A nanobody against an ABM domain

A phenylalanine on one of the target's helices lies among hydrophobic strand residues, with a glutamate and an arginine for helical neighbours. It marks the binding site considered here, on an ABM domain-containing protein from Candidatus Tectomicrobia. All structures and binding outcomes below came from a structure prediction model, not from experiment.

Target sequence: MLTFTAKLTIKAGYEDEFECIMRMAVPKVREEPGNHAYIFHRSTDNPRVFMFYEVYENEEAFTAHRAHLKEMGIDLRALLDGSPALEFYEKLL

Starting nanobody: QVQLVESGGGLVQPGRSLRLSCAASGYISRYSQMAWYRQAPGKQRELVASIYGTFYPDYADSVKGRFTISRDNGKNTVYLQMNSLKPEDTAVYYCNVDQGKYWGQGTQVTVSS

Residues are numbered sequentially along each chain, not by an antibody scheme. That phenylalanine is the target's Phe62, and at the start it touched the binder's Phe55 and Tyr56. Each round made substitutions in the binder and was compared with the reference, the best design up to then.

Round 1 tried D58Y+Q99R. Asp58 in CDR2 grazed the target's Arg77, Ser83 and Pro84, while Gln99 in CDR3 had no steady contact. Predicted affinity was higher, and the pair became the reference. Tyr58 rested against the target's Ser83 and Arg99 against its Ala85, so the larger side chains probably filled unused space.

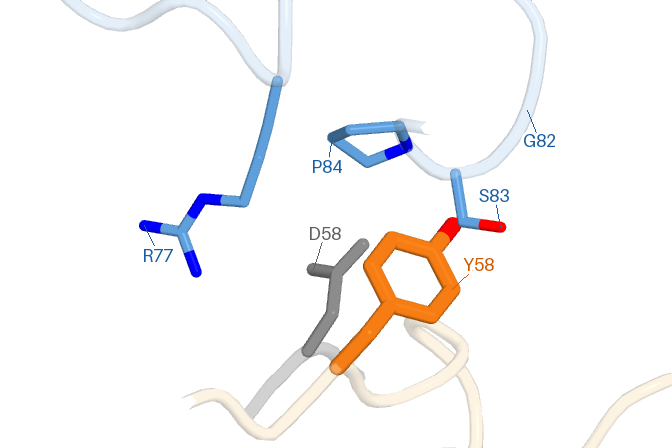
D58Y near target Arg77, Gly82, Ser83 and Pro84, with the old side chain gray, the new one orange and target residues blue. In every panel, a dashed line is a polar contact in that particular model; the text goes by what most predictions agree on, which may be fewer bonds.

Round 2 changed two CDR2 tyrosines with Y52W+Y56L. Tyr52 lay against the target's Leu86 and Phe88 and hydrogen-bonded to the Leu86 backbone, and Tyr56 touched its Phe62, Arg66 and Leu86. Computed binding fell sharply. The model could not place the binder reliably, leaving no contacts to show which substitution was responsible.

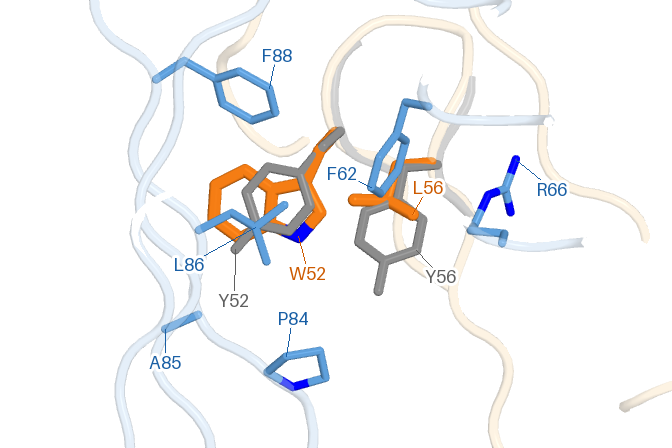
Y52W+Y56L with target Phe62, Arg66, Leu86 and Phe88.

Round 3 brought T54L+F55Y, also in CDR2. Thr54 brushed the target's Glu59, and Phe55 sat among its Leu2, Glu59, Phe62 and Phe88. By the model, the variant was far less likely to bind, and its position was uncertain. A hydroxyl may be hard to bury in that mostly hydrophobic spot, though Leu54 could also have interfered.

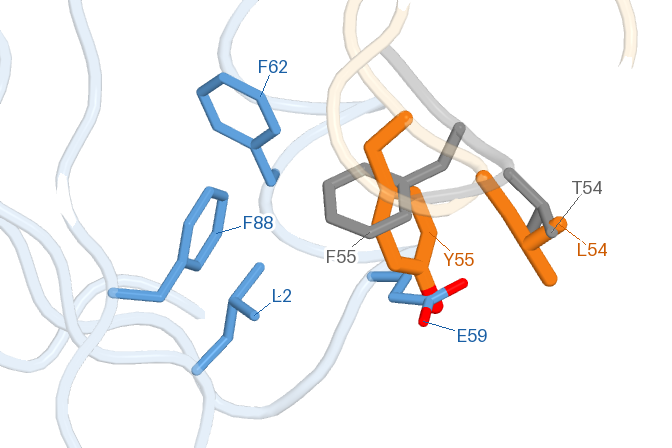
T54L+F55Y laid onto the earlier design's pose, with target Leu2, Glu59, Phe62 and Phe88.

In round 4, Q33E+P57W replaced a CDR1 glutamine without steady contacts and a CDR2 proline that skimmed the target's Arg66. Computed binding went up, making this the new reference. Both new residues made only light contact, Glu33 with the target's Ser83 and Pro84 and Trp57 with its Arg66 and Arg77. However, the binder's Tyr56 traded Arg66 for Phe4 and Pro84, and Tyr58 reached Leu80. The loop may have settled into better hydrophobic packing.

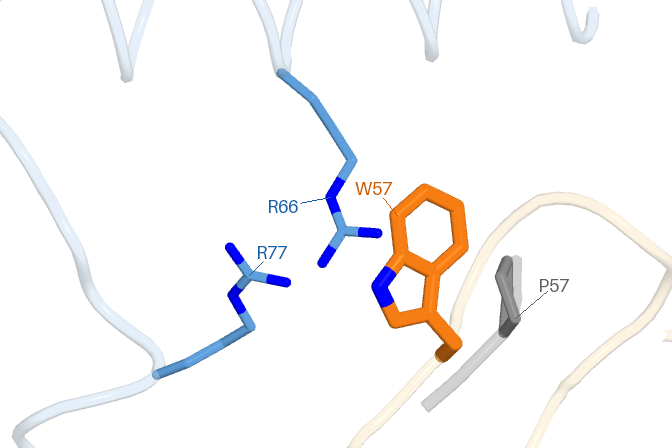
P57W beside target Arg66 and Arg77.

Round 5 tested Y52E+Y56F. Tyr52 still met the target's Leu86 and Phe88, and Tyr56 now touched its Phe4, Phe62, Pro84 and Leu86. Predicted affinity was much lower, with no dependable binding arrangement. A carboxylate plausibly suits that nonpolar strand surface poorly, but Tyr56 lost its hydroxyl at the same time.

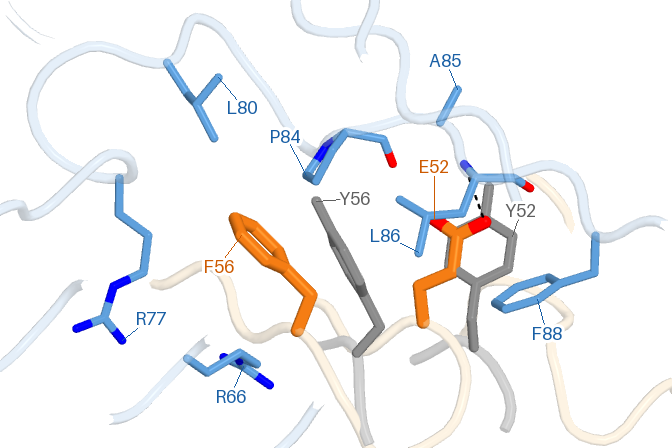
Y52E+Y56F with target Pro84, Ala85, Leu86 and Phe88.

Round 6 combined F55T+R99K. Phe55 occupied its site beside the target's Phe62 and Phe88, while Arg99 by now hydrogen-bonded to the target's Ser83 and the Ser83 and Pro84 backbone, and leaned on Ala85. Computed binding went down. Lys99 kept most of these contacts, whereas Thr55 offered only a backbone hydrogen bond to the target's Arg66. The missing ring seems the likelier cost.

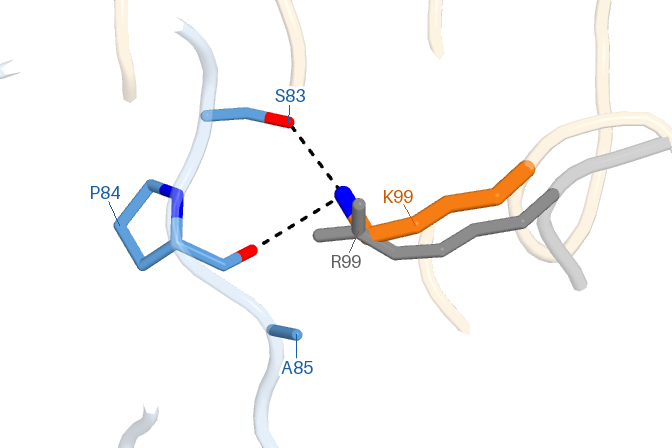
R99K with target Ser83, Pro84 and Ala85.

Round 7 restored two starting residues through W57P+R99Q, removing Trp57 from beside the target's Arg66 and Arg77, and Arg99 from Ser83, Pro84 and Ala85. The model rated this far less likely to bind. Pro57 made a backbone hydrogen bond to the target's Arg77, but Gln99 merely grazed Ala85, Tyr56 lost Phe4 and Tyr58 lost Leu80. Lost hydrogen bonds at 99 and looser packing probably both mattered.

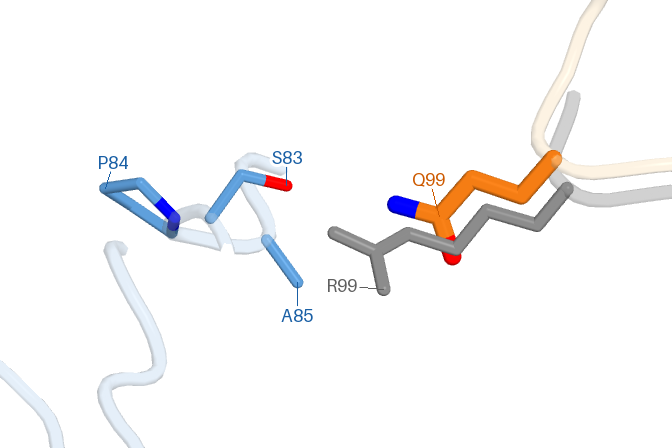
R99Q with target Ser83, Pro84 and Ala85.

Round 8 paired the same reversal with another, W57P+Y58D. Trp57 brushed the target's two arginines, and Tyr58 covered its Leu80, Gly82, Ser83 and Pro84, hydrogen-bonding to the Gly82 backbone. Predicted affinity dropped steeply. Pro57 and Asp58 hardly reached the target, the binder's Tyr56 left Phe4 and Pro84, and its Asp61 lost a salt bridge to Lys11. The smaller residues apparently left the target's loop uncovered.

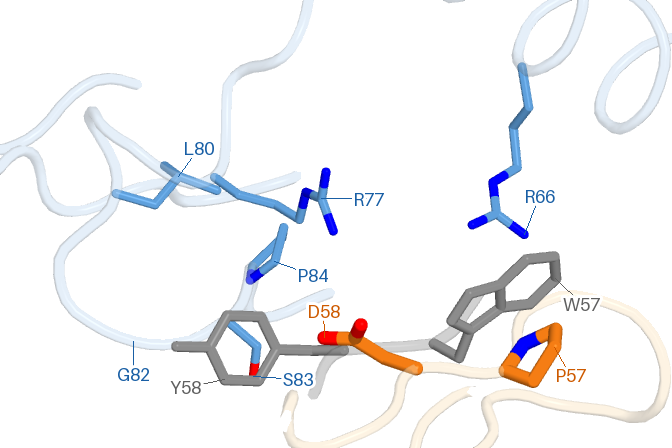
W57P+Y58D with target Arg66, Arg77, Leu80, Gly82, Ser83 and Pro84.

Round 9 introduced Y52I+R99Y, where Tyr52 had met the target's Leu86 and Phe88 and Arg99 had bonded to its Ser83 and Pro84. Computed binding went far down, and no trustworthy complex emerged. Isoleucine lacks a broad aromatic face, and tyrosine cannot donate hydrogen bonds as richly as arginine, so either might have been the cause.

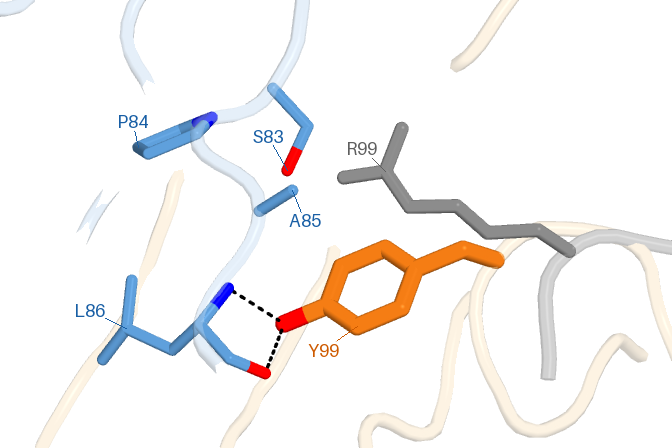
R99Y with target Ser83, Pro84, Ala85 and Leu86.

Round 10 made Y31M+Y58E. Tyr31 in CDR1 touched the target's Leu2 and Phe88, and Tyr58 spanned the loop from Leu80 to Pro84. The result was a much lower predicted affinity. Met31 kept only Phe88, while Glu58 retained Pro84 and formed a salt bridge with the target's Arg66. The binder's Tyr56 again left Phe4 and Pro84. The new charge pair seemingly could not repay the lost aromatic packing.

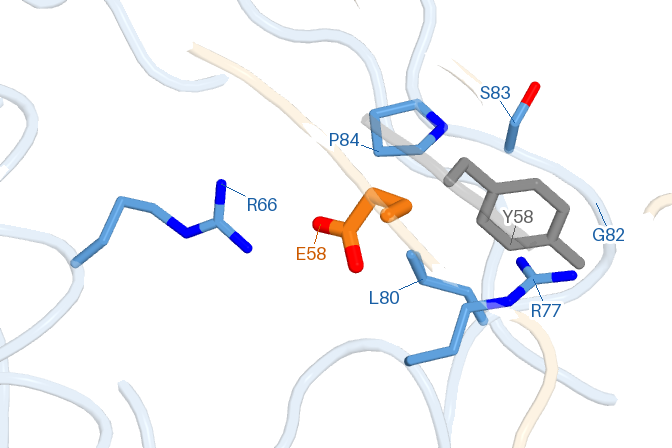
Y58E with target Arg66, Leu80, Gly82, Ser83 and Pro84.

Round 11 turned to T54R+F55H, with Thr54 at the fringe of the target's Glu59 and Phe55 against its Leu2, Glu59, Phe62 and Phe88. Binding became far less likely by the model, which found no convincing placement. Histidine may be too polar here, and any attraction between Arg54 and the target's glutamate was evidently insufficient.

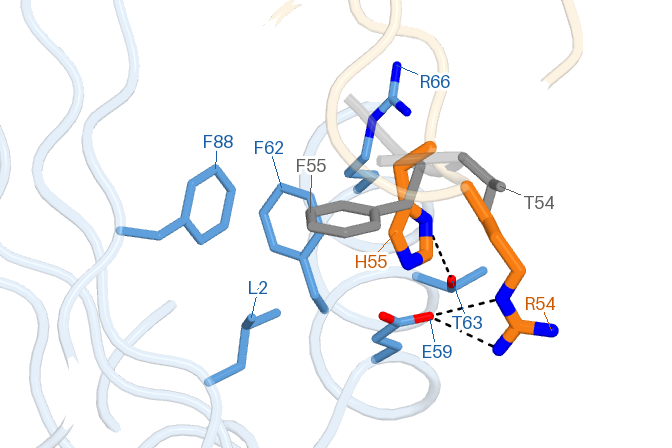
T54R+F55H with target Leu2, Glu59, Phe62 and Phe88.

Round 12 applied Y56F+Y58D to the tyrosines that covered the target's Phe4, Phe62 and Leu86 and its Leu80 to Pro84 loop. Computed binding declined heavily. Phe56 exchanged the target's Phe4 for Arg66, and Asp58 touched Ser83 and made a salt bridge with Arg77 but lost the rest of the loop. As in round 10, an ion pair appeared to be a poor trade for a ring.

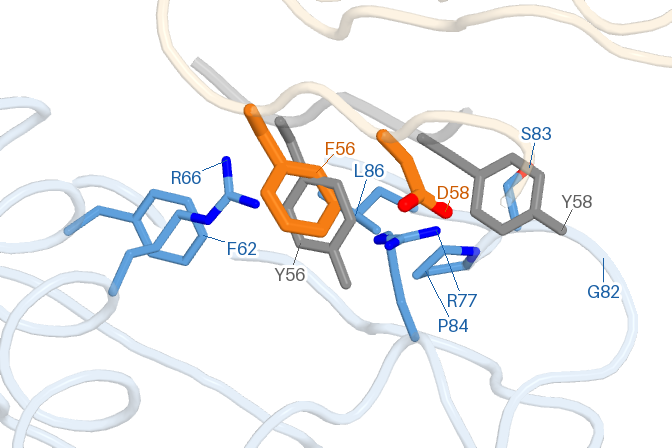
Y56F+Y58D with target Phe62, Arg66, Arg77, Ser83, Pro84 and Leu86.

Round 13 was F55R+R99T, affecting the ring beside the target's Phe62 and Phe88 and the arginine bonded to its Ser83 and Pro84. Predicted affinity was far lower, and the binding geometry was unresolved. Burying a charge at 55 is probably costly, and threonine at 99 may be too short to reach the target.

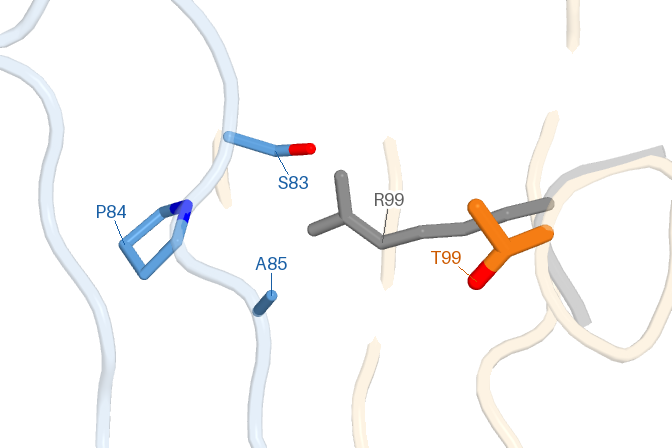
R99T laid onto the earlier design's pose, with target Ser83, Pro84 and Ala85.

Round 14 tried Y52W+Y59E. Tyr52 had its packing with the target's Leu86 and Phe88 and its backbone hydrogen bond, while the binder's Tyr59 had no steady contact. The model judged the variant more likely to bind, and it became the reference. Trp52 gave up the hydrogen bond but spread over the target's Pro84, Leu86 and Phe88. Tyr56 lost Pro84, and Tyr58 and Arg99 lost their bonds to the Gly82 and Ser83 backbone, respectively. The binder's Glu59 made no steady contact, so the broader ring is the likelier source of the gain, though it was not tested alone. This also cast suspicion on Leu56 in round 2.

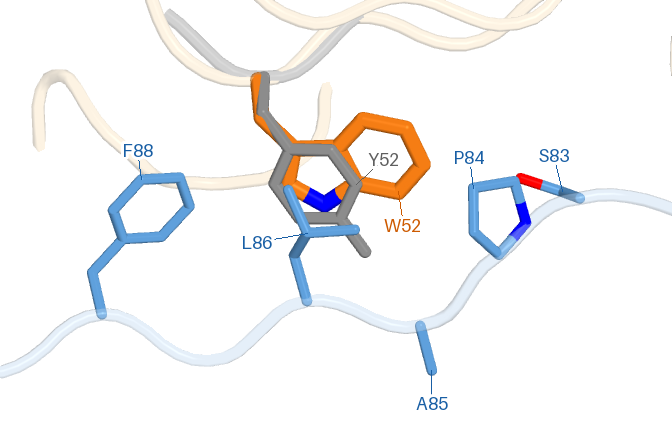
Y52W with target Pro84, Leu86 and Phe88.

In round 15, Y31R+F55K replaced two rings that both touched the target's Leu2 and Phe88. Computed binding plunged, and the model could not settle on a complex. Two positive charges probably suited this hydrophobic patch badly, despite the target's nearby Glu59.

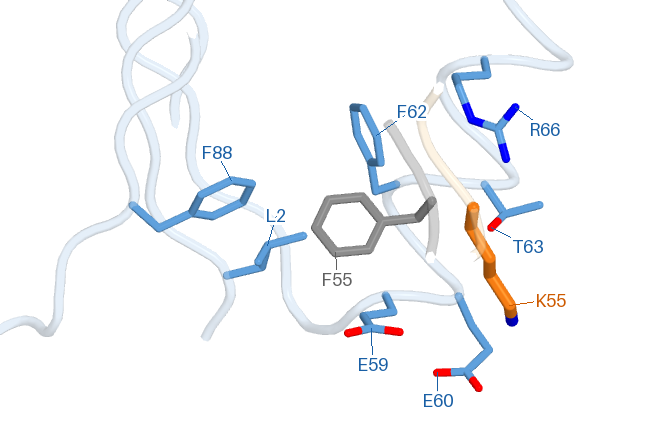
F55K with target Leu2, Glu59, Phe62 and Phe88.

Round 16 exchanged rings with Y56H+Y58W. Tyr56 lay against the target's Phe4, Phe62 and Leu86, and Tyr58 against its Leu80, Gly82, Ser83 and Pro84. Predicted affinity was lower. His56 kept the same partners, while Trp58 lost Leu80 but hydrogen-bonded to the Gly82 backbone. These modest differences do not clearly explain the decline.

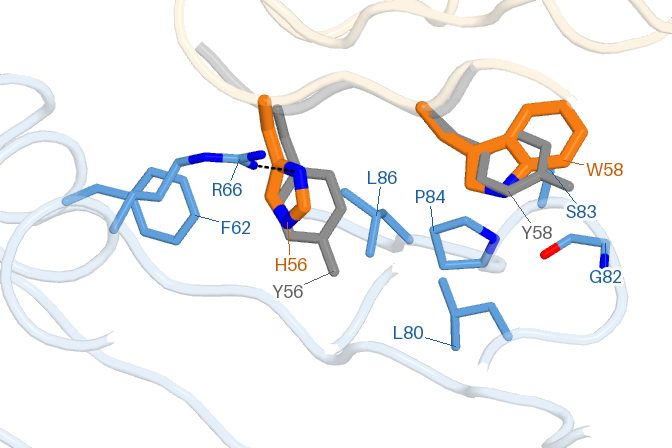
Y56H+Y58W with target Phe62, Leu80, Gly82, Ser83, Pro84 and Leu86.

Round 17 changed the same tyrosines, with the same starting contacts, by Y56F+Y58L. This design was much less likely to bind, according to the model. Phe56 moved from the target's Phe4 toward Arg66 and Pro84, Leu58 held only Pro84, and the binder's Trp57 lost its packing with Arg66 and Arg77. Hydrophobicity alone apparently could not replace the tyrosines' shape and reach.

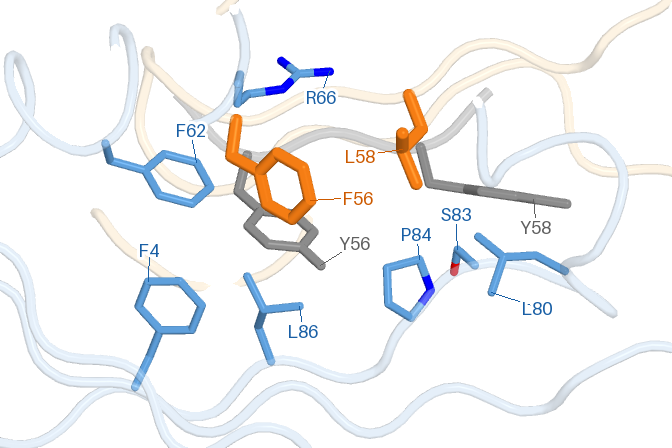
Y56F+Y58L with target Phe4, Phe62, Arg66, Leu80, Pro84 and Leu86.

Round 18 tested S50K+Y56V. Ser50 in CDR2 lightly touched the target's Ser83, and Tyr56 met its Phe4, Phe62 and Leu86. Computed binding went down sharply, without a reliable docking position. Valine may have left a gap, or lysine may have crowded the interface.

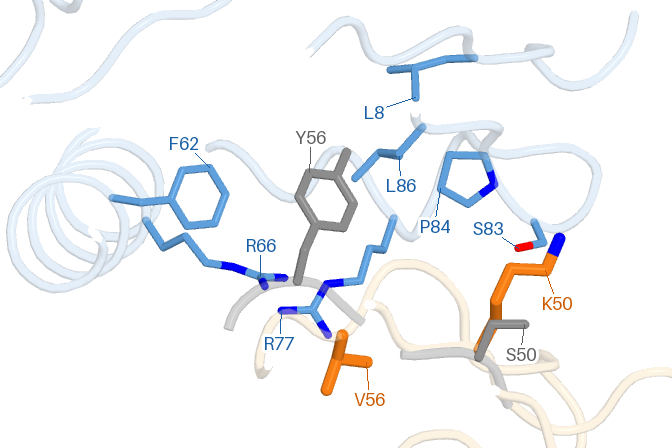
S50K+Y56V laid onto the earlier design's pose, with target Phe62, Ser83, Pro84 and Leu86.

The best design overall was that of round 14, carrying Q33E+Y52W+P57W+D58Y+Y59E+Q99R. Its predicted affinity was much higher than the starting nanobody's, and its interface was modelled with confidence.

Final nanobody: QVQLVESGGGLVQPGRSLRLSCAASGYISRYSEMAWYRQAPGKQRELVASIWGTFYWYEADSVKGRFTISRDNGKNTVYLQMNSLKPEDTAVYYCNVDRGKYWGQGTQVTVSS

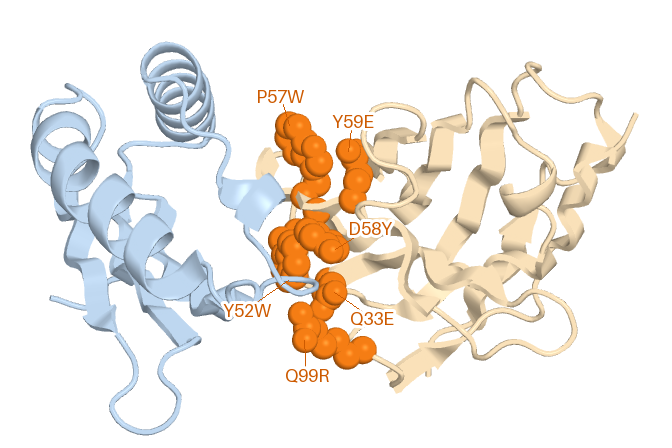
The final complex, with the target pale blue, the binder pale orange and side chains that differ from the start as orange spheres.

The predictions favor an aromatic CDR2 spread across this target's hydrophobic surface. Phe55 belongs against the target's Leu2, Phe62 and Phe88, supported by Tyr31 from CDR1, and Tyr56 against Phe4, Phe62 and Leu86. Position 52 suits a large ring, preferably tryptophan, over Pro84, Leu86 and Phe88. Trp57 lies along Arg66 and Arg77, and Tyr58 covers the loop around Leu80 and Ser83. Polar contacts complete the modelled interface, with the binder's Arg99 bonded to the target's Pro84 backbone, Thr54 to Glu59, and framework Asp61 and Lys64 paired with Lys11 and Asp75.

Because substitutions came in pairs, single-position preferences remain inferences. Still, the predictions argue against polar or charged replacements for Phe55, changes to Tyr56, proline at 57, shortening Arg99, and giving up Tyr58 for a salt bridge to the target's arginines.